Biochemist: The target is a DUF551 domain-containing protein from Hyphomicrobiales, possibly just one domain of it: MPERQPITTAPKDGSRVTVYWTDGDGVMNESLARWDAGDRAWWAYTDSRTQKKIEPTSWRPASSDDEEE

The starting nanobody, numbered sequentially along the chain: QVQLQESGGGVVGPGGSLRLACAFSGRISRILAVAWFRQTPGEERDFVAAIDLDVGSTSYGDFVEGRFTITRDNAKNTVNLQMNFLKPEDTADYYCAAKLRRSLYGTSLYWGQGTQVTVSS

Co-folded model of the target and the binder:
Amino acid sequence: MPERQPITTAPKDGSRVTVYWTDGDGVMNESLARWDAGDRAWWAYTDSRTQKKIEPTSWRPASSDDEEE
Amino acid sequence: QVQLQESGGGVVGPGGSLRLACAFSGRISRILAVAWFRQTPGEERDFVAAIDLDVGSTSYGDFVEGRFTITRDNAKNTVNLQMNFLKPEDTADYYCAAKLRRSLYGTSLYWGQGTQVTVSS
Repeated sequence: MPERQPITTAPKDGSRVTVYWTDGDGVMNESLARWDAGDRAWWAYTDSRTQKKIEPTSWRPASSDDEEE
Repeated sequence: QVQLQESGGGVVGPGGSLRLACAFSGRISRILAVAWFRQTPGEERDFVAAIDLDVGSTSYGDFVEGRFTITRDNAKNTVNLQMNFLKPEDTADYYCAAKLRRSLYGTSLYWGQGTQVTVSS
């Protein structure tokens, strides 16, 4: 399993990576996400049809196991 | 299909201690984080504490003020909340909740049934 890295090291080229963030209540979330250069923001794929702008704190490379589950 | 069961609630005097446990079972590899929330009647649930099961990092609500400690027991598949220096305002129903890895339904929490903590003199 790739280790989590600080979000500052994440690729900002639009490729999909796994990111981590907390809501205002401190509970960790995980999702695939991409950087959008136009918005200058990370967008998470929170379900099969929805993307949500988030402020991640860390990331890791995506893996096929994560996507298949 | 993750199941959560809280235990350890009860009645204590001010300044007392309690240890809550959240036992989880089922598809436990799907659990990213476990958290505790509390609720008093007529109010929204307040965040108490959370632990990230991958890296072990923890977070706490501001009102905790260092009095509670969340820990994980991998051997028992439990997450515990040690509650020290309890105050009457800590009186509430305490709920364990799980955050699953990537879900088709977003970032919803899965809840246990709750355990009552009462602090009275």

Structural biologist: All the structures and binding changes here are computed predictions, not measurements.

Biochemist: Can I order the binder with aspartate 54 to lysine and arginine 101 to asparagine without worrying about losing binding?

Structural biologist: No, predicted binding drops sharply. Originally, Asp54 in CDR2 forms a salt bridge with target Arg4, despite lying near the like-charged Glu30, while Arg101 in CDR3 pairs with that glutamate. The mutant has no reliable docking arrangement. Reversing one charge and removing the other plausibly costs both bridges.

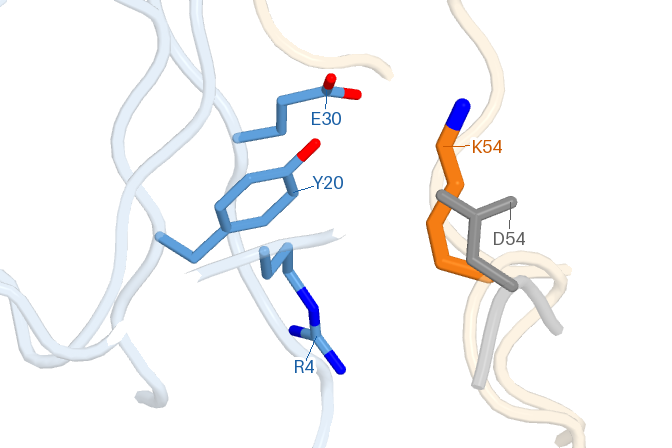
Aspartate 54 to lysine, with the old side chain gray, the new one orange and target Arg4, Tyr20 and Glu30 blue. Dashes in these pictures mark polar contacts in a single prediction; the text goes by what most predictions agree on, which may be fewer bonds.

Biochemist: How would binding shift if the binder took on leucine 32 to tyrosine and glycine 106 to tyrosine?

Structural biologist: It would probably not shift. In CDR1, Leu32 lies against target Tyr20, Met28, Asn29 and Glu30. Tyrosine gives up Tyr20 but hydrogen-bonds to Glu30's backbone. In CDR3, Tyr106 trades glycine's backbone bond with target Thr46 for packing around Trp21, Ala44 and their neighbors. Gains and losses may cancel, and we keep the starting sequence as the working design.

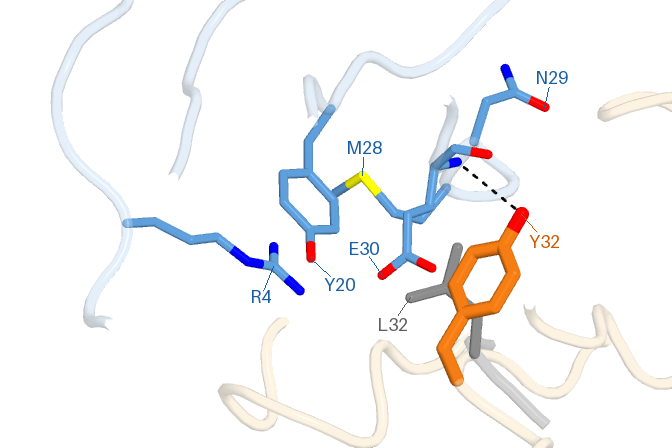
Leucine 32 to tyrosine, with target Tyr20, Met28, Asn29 and Glu30.

Biochemist: Give me a verdict on arginine 102 to glycine with glycine 106 to valine: tighter, looser or the same?

Structural biologist: Tighter, by prediction. In CDR3, Arg102 rests on target Ser31 and Leu32, whereas glycine uses its backbone to hydrogen-bond with Glu30. Val106 nestles against target Trp21 and Thr46, and its backbone bonds to Tyr45 instead of Thr46. Binder Ser103 also gains a bond to Ser31. The loop seems to fit the target's strands more closely, though neither swap can claim sole credit. Both enter the working design.

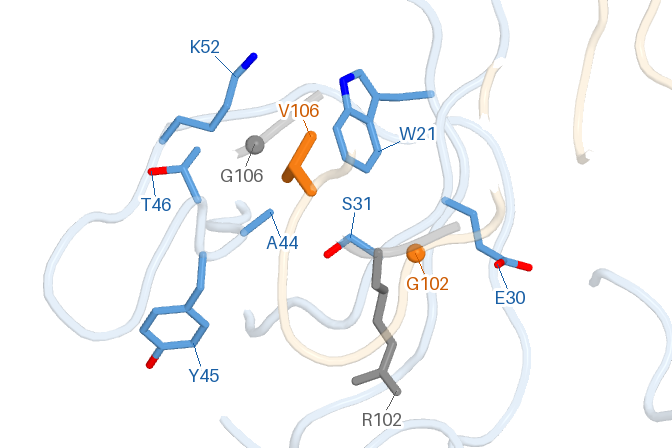
Arginine 102 to glycine and glycine 106 to valine, with target Trp21, Glu30, Ser31, Tyr45 and Thr46.

Biochemist: Does leucine 32 to alanine with serine 103 to aspartate strengthen binding?

Structural biologist: No, predicted binding gets much weaker, and the complex has no dependable pose. Alanine would remove most of the surface binder Leu32 buries. Ser103 makes backbone hydrogen bonds with target Ser31 and Leu32 and sits against Asp66, so an aspartate there could be repelled by the target's acidic tail.

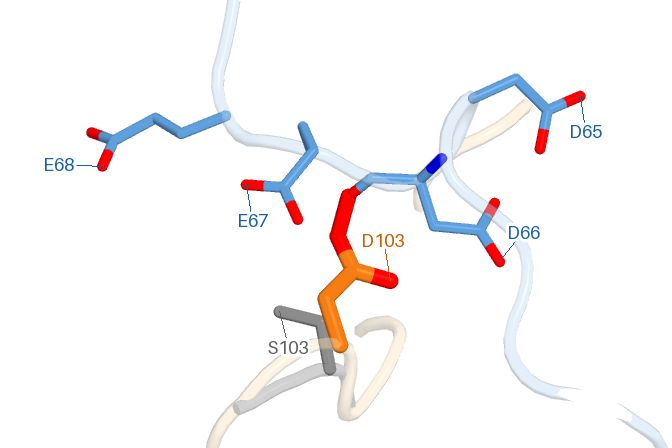
Serine 103 to aspartate, with target Asp65, Asp66, Glu67 and Glu68.

Biochemist: My colleague thinks leucine 32 to serine with leucine 109 to phenylalanine binds more poorly than the working design. Is that true?

Structural biologist: Yes, the prediction is for far poorer binding. Ser32 holds none of leucine's contacts with target Tyr20 and Met28 through Glu30. In CDR3, Phe109 presses on target Val27, which leucine only grazes, but framework Phe37 loses that same valine. I suspect the small polar serine leaves a gap that the new ring cannot make up for.

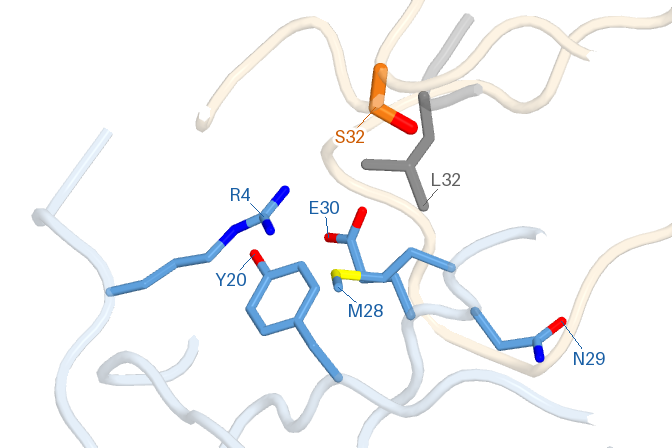
Leucine 32 to serine, with target Tyr20, Met28, Asn29 and Glu30.

Biochemist: Is alanine 50 to serine with tyrosine 105 to tryptophan a help, a hindrance or neither?

Structural biologist: A predicted hindrance. In CDR2, Ser50 keeps alanine's contact with target Val27 and bonds to the Gly26 backbone, but binder Ser59 loses its own bond there. In CDR3, Trp105 covers target Tyr45 through Ser48, just as tyrosine does. Meanwhile, Gly102 loses its backbone pairing with target Glu30, so the larger side chains may be displacing useful neighbors.

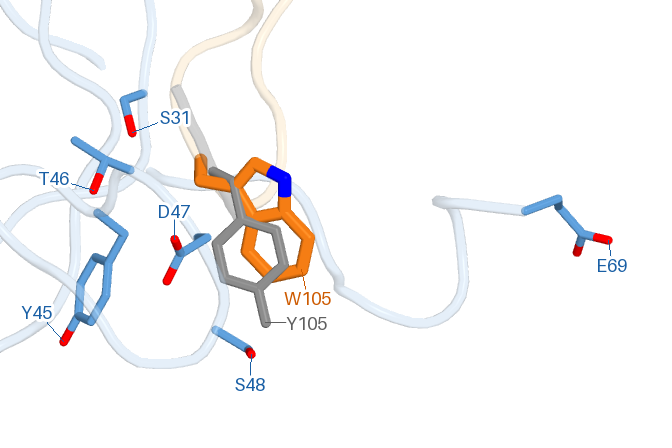
Tyrosine 105 to tryptophan, with target Tyr45, Thr46, Asp47 and Ser48.

Biochemist: Can I order aspartate 54 to glycine with glycine 102 to leucine without risking binding?

Structural biologist: No, binding likely falls steeply, and the model cannot place this mutant with confidence. Glycine at 54 cannot keep the salt bridge to target Arg4. Leucine at 102 may hinder the close backbone approach that glycine makes to target Glu30.

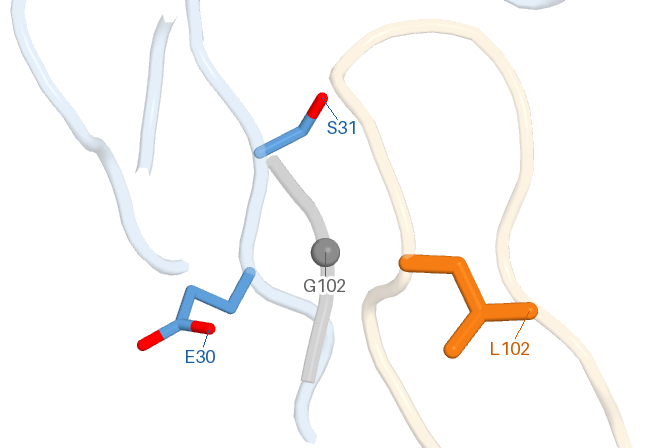
Glycine 102 to leucine, overlaid on the earlier design's pose, with target Glu30 and Ser31.

Biochemist: What would happen to binding with leucine 32 to asparagine and lysine 99 to arginine?

Structural biologist: It would likely weaken greatly, with no trustworthy pose. Lys99 in CDR3 lies along target Val27 and Asn29 and hydrogen-bonds to the latter. Arginine keeps the charge, but its broad tip may not fit. Asparagine also puts a polar group where binder Leu32 offers a nonpolar surface, so either swap could be responsible.

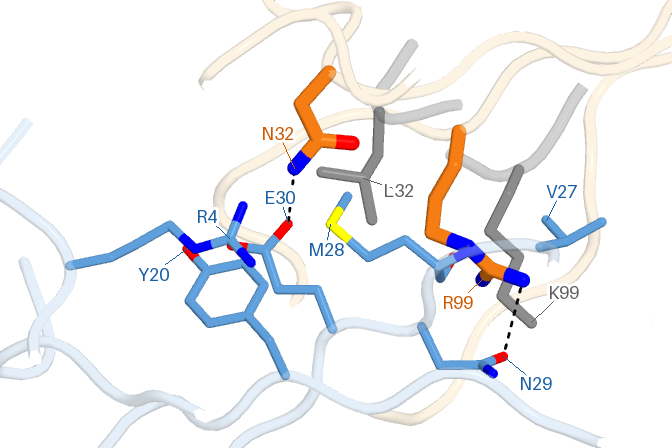
Lysine 99 to arginine and leucine 32 to asparagine, with target Tyr20 and Val27 through Glu30.

Biochemist: Tighter, looser or the same for leucine 104 to lysine with tyrosine 105 to threonine?

Structural biologist: Much looser, the model says. In CDR3, Leu104 leans on target Glu67, while lysine merely brushes Ser31, Leu32 and Tyr45. Thr105 keeps Tyr45 through Asp47 but no longer reaches Ser48. Binder Gly102 and Ser103 each lose a hydrogen bond too, suggesting that the loop sits less snugly.

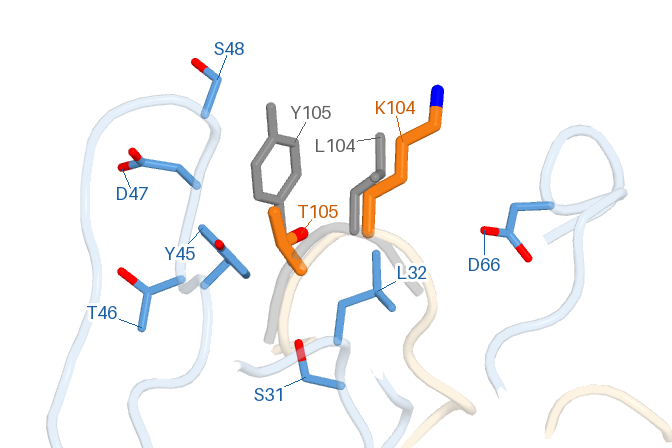
Tyrosine 105 to threonine and leucine 104 to lysine, with target Ser31, Leu32, Tyr45 through Ser48, and Asp66.

Biochemist: Does tyrosine 105 to asparagine with leucine 109 to isoleucine strengthen binding?

Structural biologist: No, it is expected to be far weaker, and no convincing complex emerges. Leu109 hardly reaches target Val27, whereas Tyr105 spreads across Tyr45 through Ser48. Losing that ring is my likelier suspect, though the swaps come as a pair.

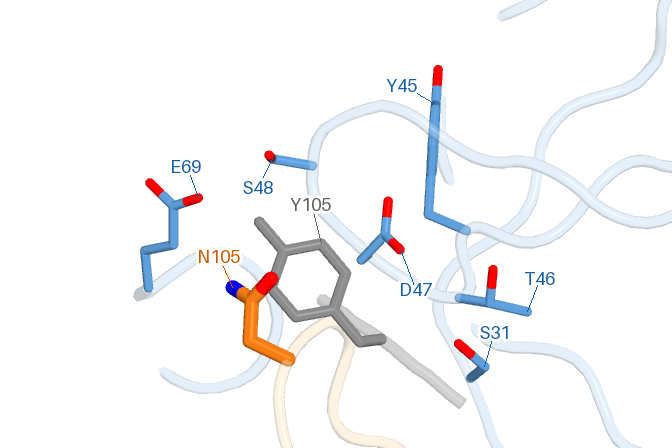
Tyrosine 105 to asparagine, overlaid on the earlier design's pose, with target Tyr45 through Ser48.

Biochemist: Is my colleague right that alanine 33 to valine with leucine 104 to histidine binds less well than the working design?

Structural biologist: Yes, much less well in the model. In CDR1, Val33 turns alanine's faint touch on target Val27 and Met28 into real packing, but binder Leu32, Ala50 and Ser59 lose contacts with the same stretch. His104 only skims target Glu67, where leucine rests firmly. Extra bulk at 33 may nudge the target out of place.

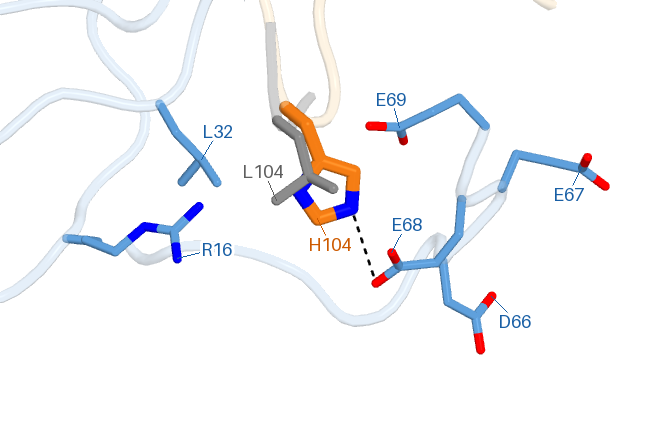
Leucine 104 to histidine, with target Leu32 and Asp66 through Glu69.

Biochemist: Would lysine 99 to alanine with tyrosine 105 to valine help, hinder or do neither?

Structural biologist: It is predicted to hinder badly, leaving the pose uncertain. Alanine cannot supply lysine's hydrogen bond to target Asn29 or its long contact with Val27. Valine offers Tyr45 through Ser48 much less surface than tyrosine does, so two anchors are probably weakened at once.

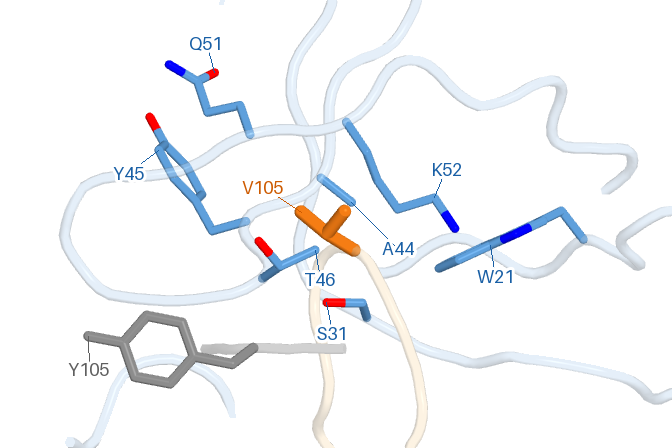
Tyrosine 105 to valine, overlaid on the earlier design's pose, with target Ala44, Tyr45 and Thr46.

Biochemist: Can I safely order aspartate 54 to glutamate with leucine 104 to arginine?

Structural biologist: Yes, predicted binding improves. Glu54 keeps the salt bridge to target Arg4, lies against it and adds a bridge to Arg60, while aspartate's close approach to Glu30 disappears. Arg104 replaces leucine's contact on target Glu67 with hydrogen bonds to the Glu67 and Glu68 backbones, and rests on Glu69. Lysine makes no such bonds in its mutant, so arginine's reach and forked tip may matter beyond charge. The credit can't be divided, and both swaps join the working design.

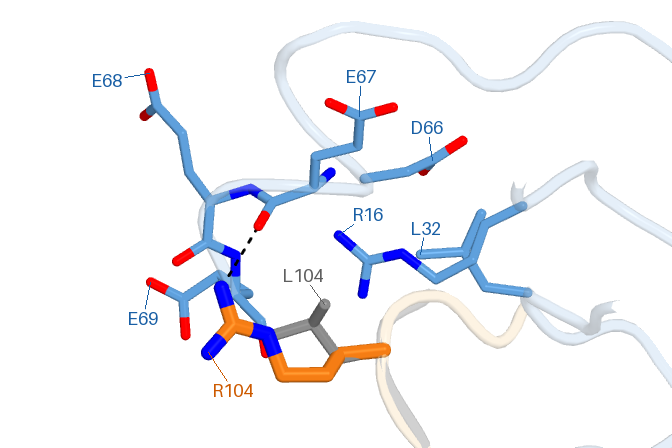
Leucine 104 to arginine, with target Asp66, Glu67, Glu68 and Glu69.

Biochemist: How would binding shift with alanine 33 to isoleucine and serine 103 to threonine?

Structural biologist: It would likely weaken a lot. Ile33 gains packing against target Val27 and Met28, but, as with valine, binder Leu32 loses Asn29 and Ala50 loses Val27. Thr103 lacks serine's backbone bonds to target Ser31 and Leu32 and scarcely meets Asp66. Branched side chains may crowd both sites.

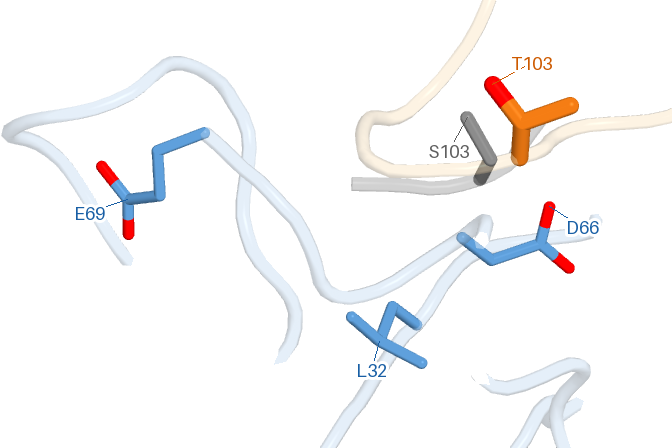
Serine 103 to threonine, with target Leu32, Asp66 and Glu69.

Biochemist: And your verdict on leucine 32 to tryptophan with glycine 102 to arginine?

Structural biologist: Far looser, as modelled. Trp32 keeps target Met28 through Glu30 and adds Tyr20, which leucine no longer reaches in the working design. However, restoring Arg102 forfeits glycine's hydrogen bonds to Glu30, and binder Phe37, Phe47 and Ala50 all lose target Val27. The added bulk may pry open that hydrophobic patch.

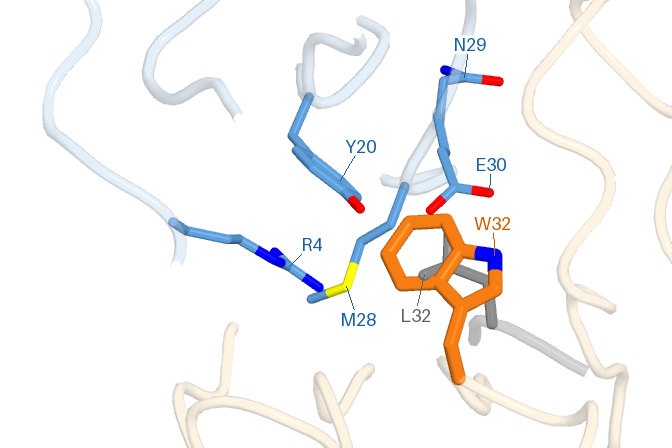
Leucine 32 to tryptophan, with target Tyr20, Met28, Asn29 and Glu30.

Biochemist: Does alanine 33 to tyrosine with lysine 99 to serine strengthen binding?

Structural biologist: No, predicted binding is far weaker, without a credible pose. Tyrosine may be too large for alanine's spot beside target Val27 and Met28, and serine is probably too short to replace lysine's bond to Asn29.

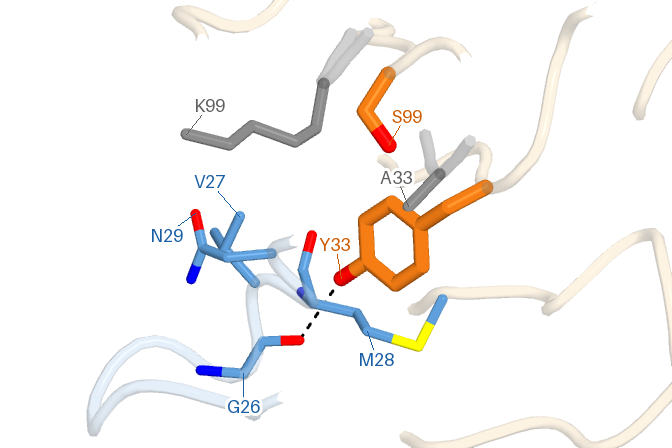
Alanine 33 to tyrosine and lysine 99 to serine, with target Gly26 through Asn29.

Biochemist: Which design comes out best overall?

Structural biologist: The one carrying Glu54, Gly102, Arg104 and Val106. It has a confidently modelled interface and is predicted to bind far better than the start.

Its sequence is: QVQLQESGGGVVGPGGSLRLACAFSGRISRILAVAWFRQTPGEERDFVAAIDLEVGSTSYGDFVEGRFTITRDNAKNTVNLQMNFLKPEDTADYYCAAKLRGSRYVTSLYWGQGTQVTVSS

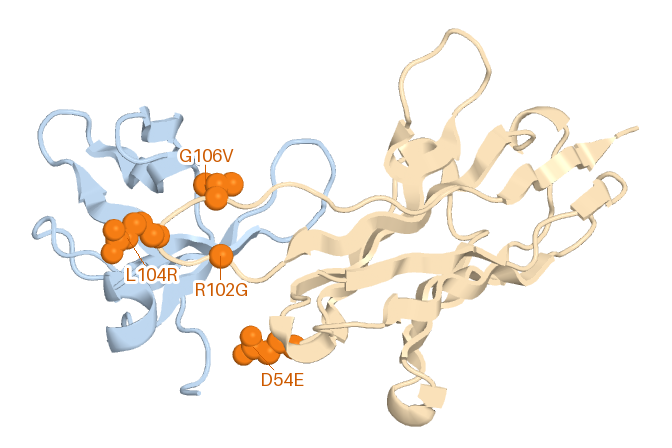
The whole final complex, with the target pale blue, the binder pale orange and the side chains that differ from the start as orange spheres.

Biochemist: So what does this target want from a binder?

Structural biologist: The predictions favor a hydrophobic cradle for target Val27, built from binder Phe37, Phe47 and Ala50, with a small Ala33 alongside. They favor leucine, or perhaps tyrosine, at 32 against target Met28 through Glu30, and Lys99 bonding to Asn29. In CDR3, Gly102 and Ser103 let the backbone pair with target Glu30 through Leu32, Tyr105 covers Tyr45 through Ser48, and Val106 meets Trp21.

Around that core, they favor binder Asp52 and Glu54 facing target Arg4, with the glutamate also reaching Arg60. Arg101 pairs with target Glu30, and Arg104 holds the backbone of the acidic tail.

They disfavor small polar residues at 32, bulk at 33 or 102, replacing Lys99, Ser103 or Tyr105, and dropping the acid at 54. Since every mutant combines swaps, these preferences for single positions remain inferences.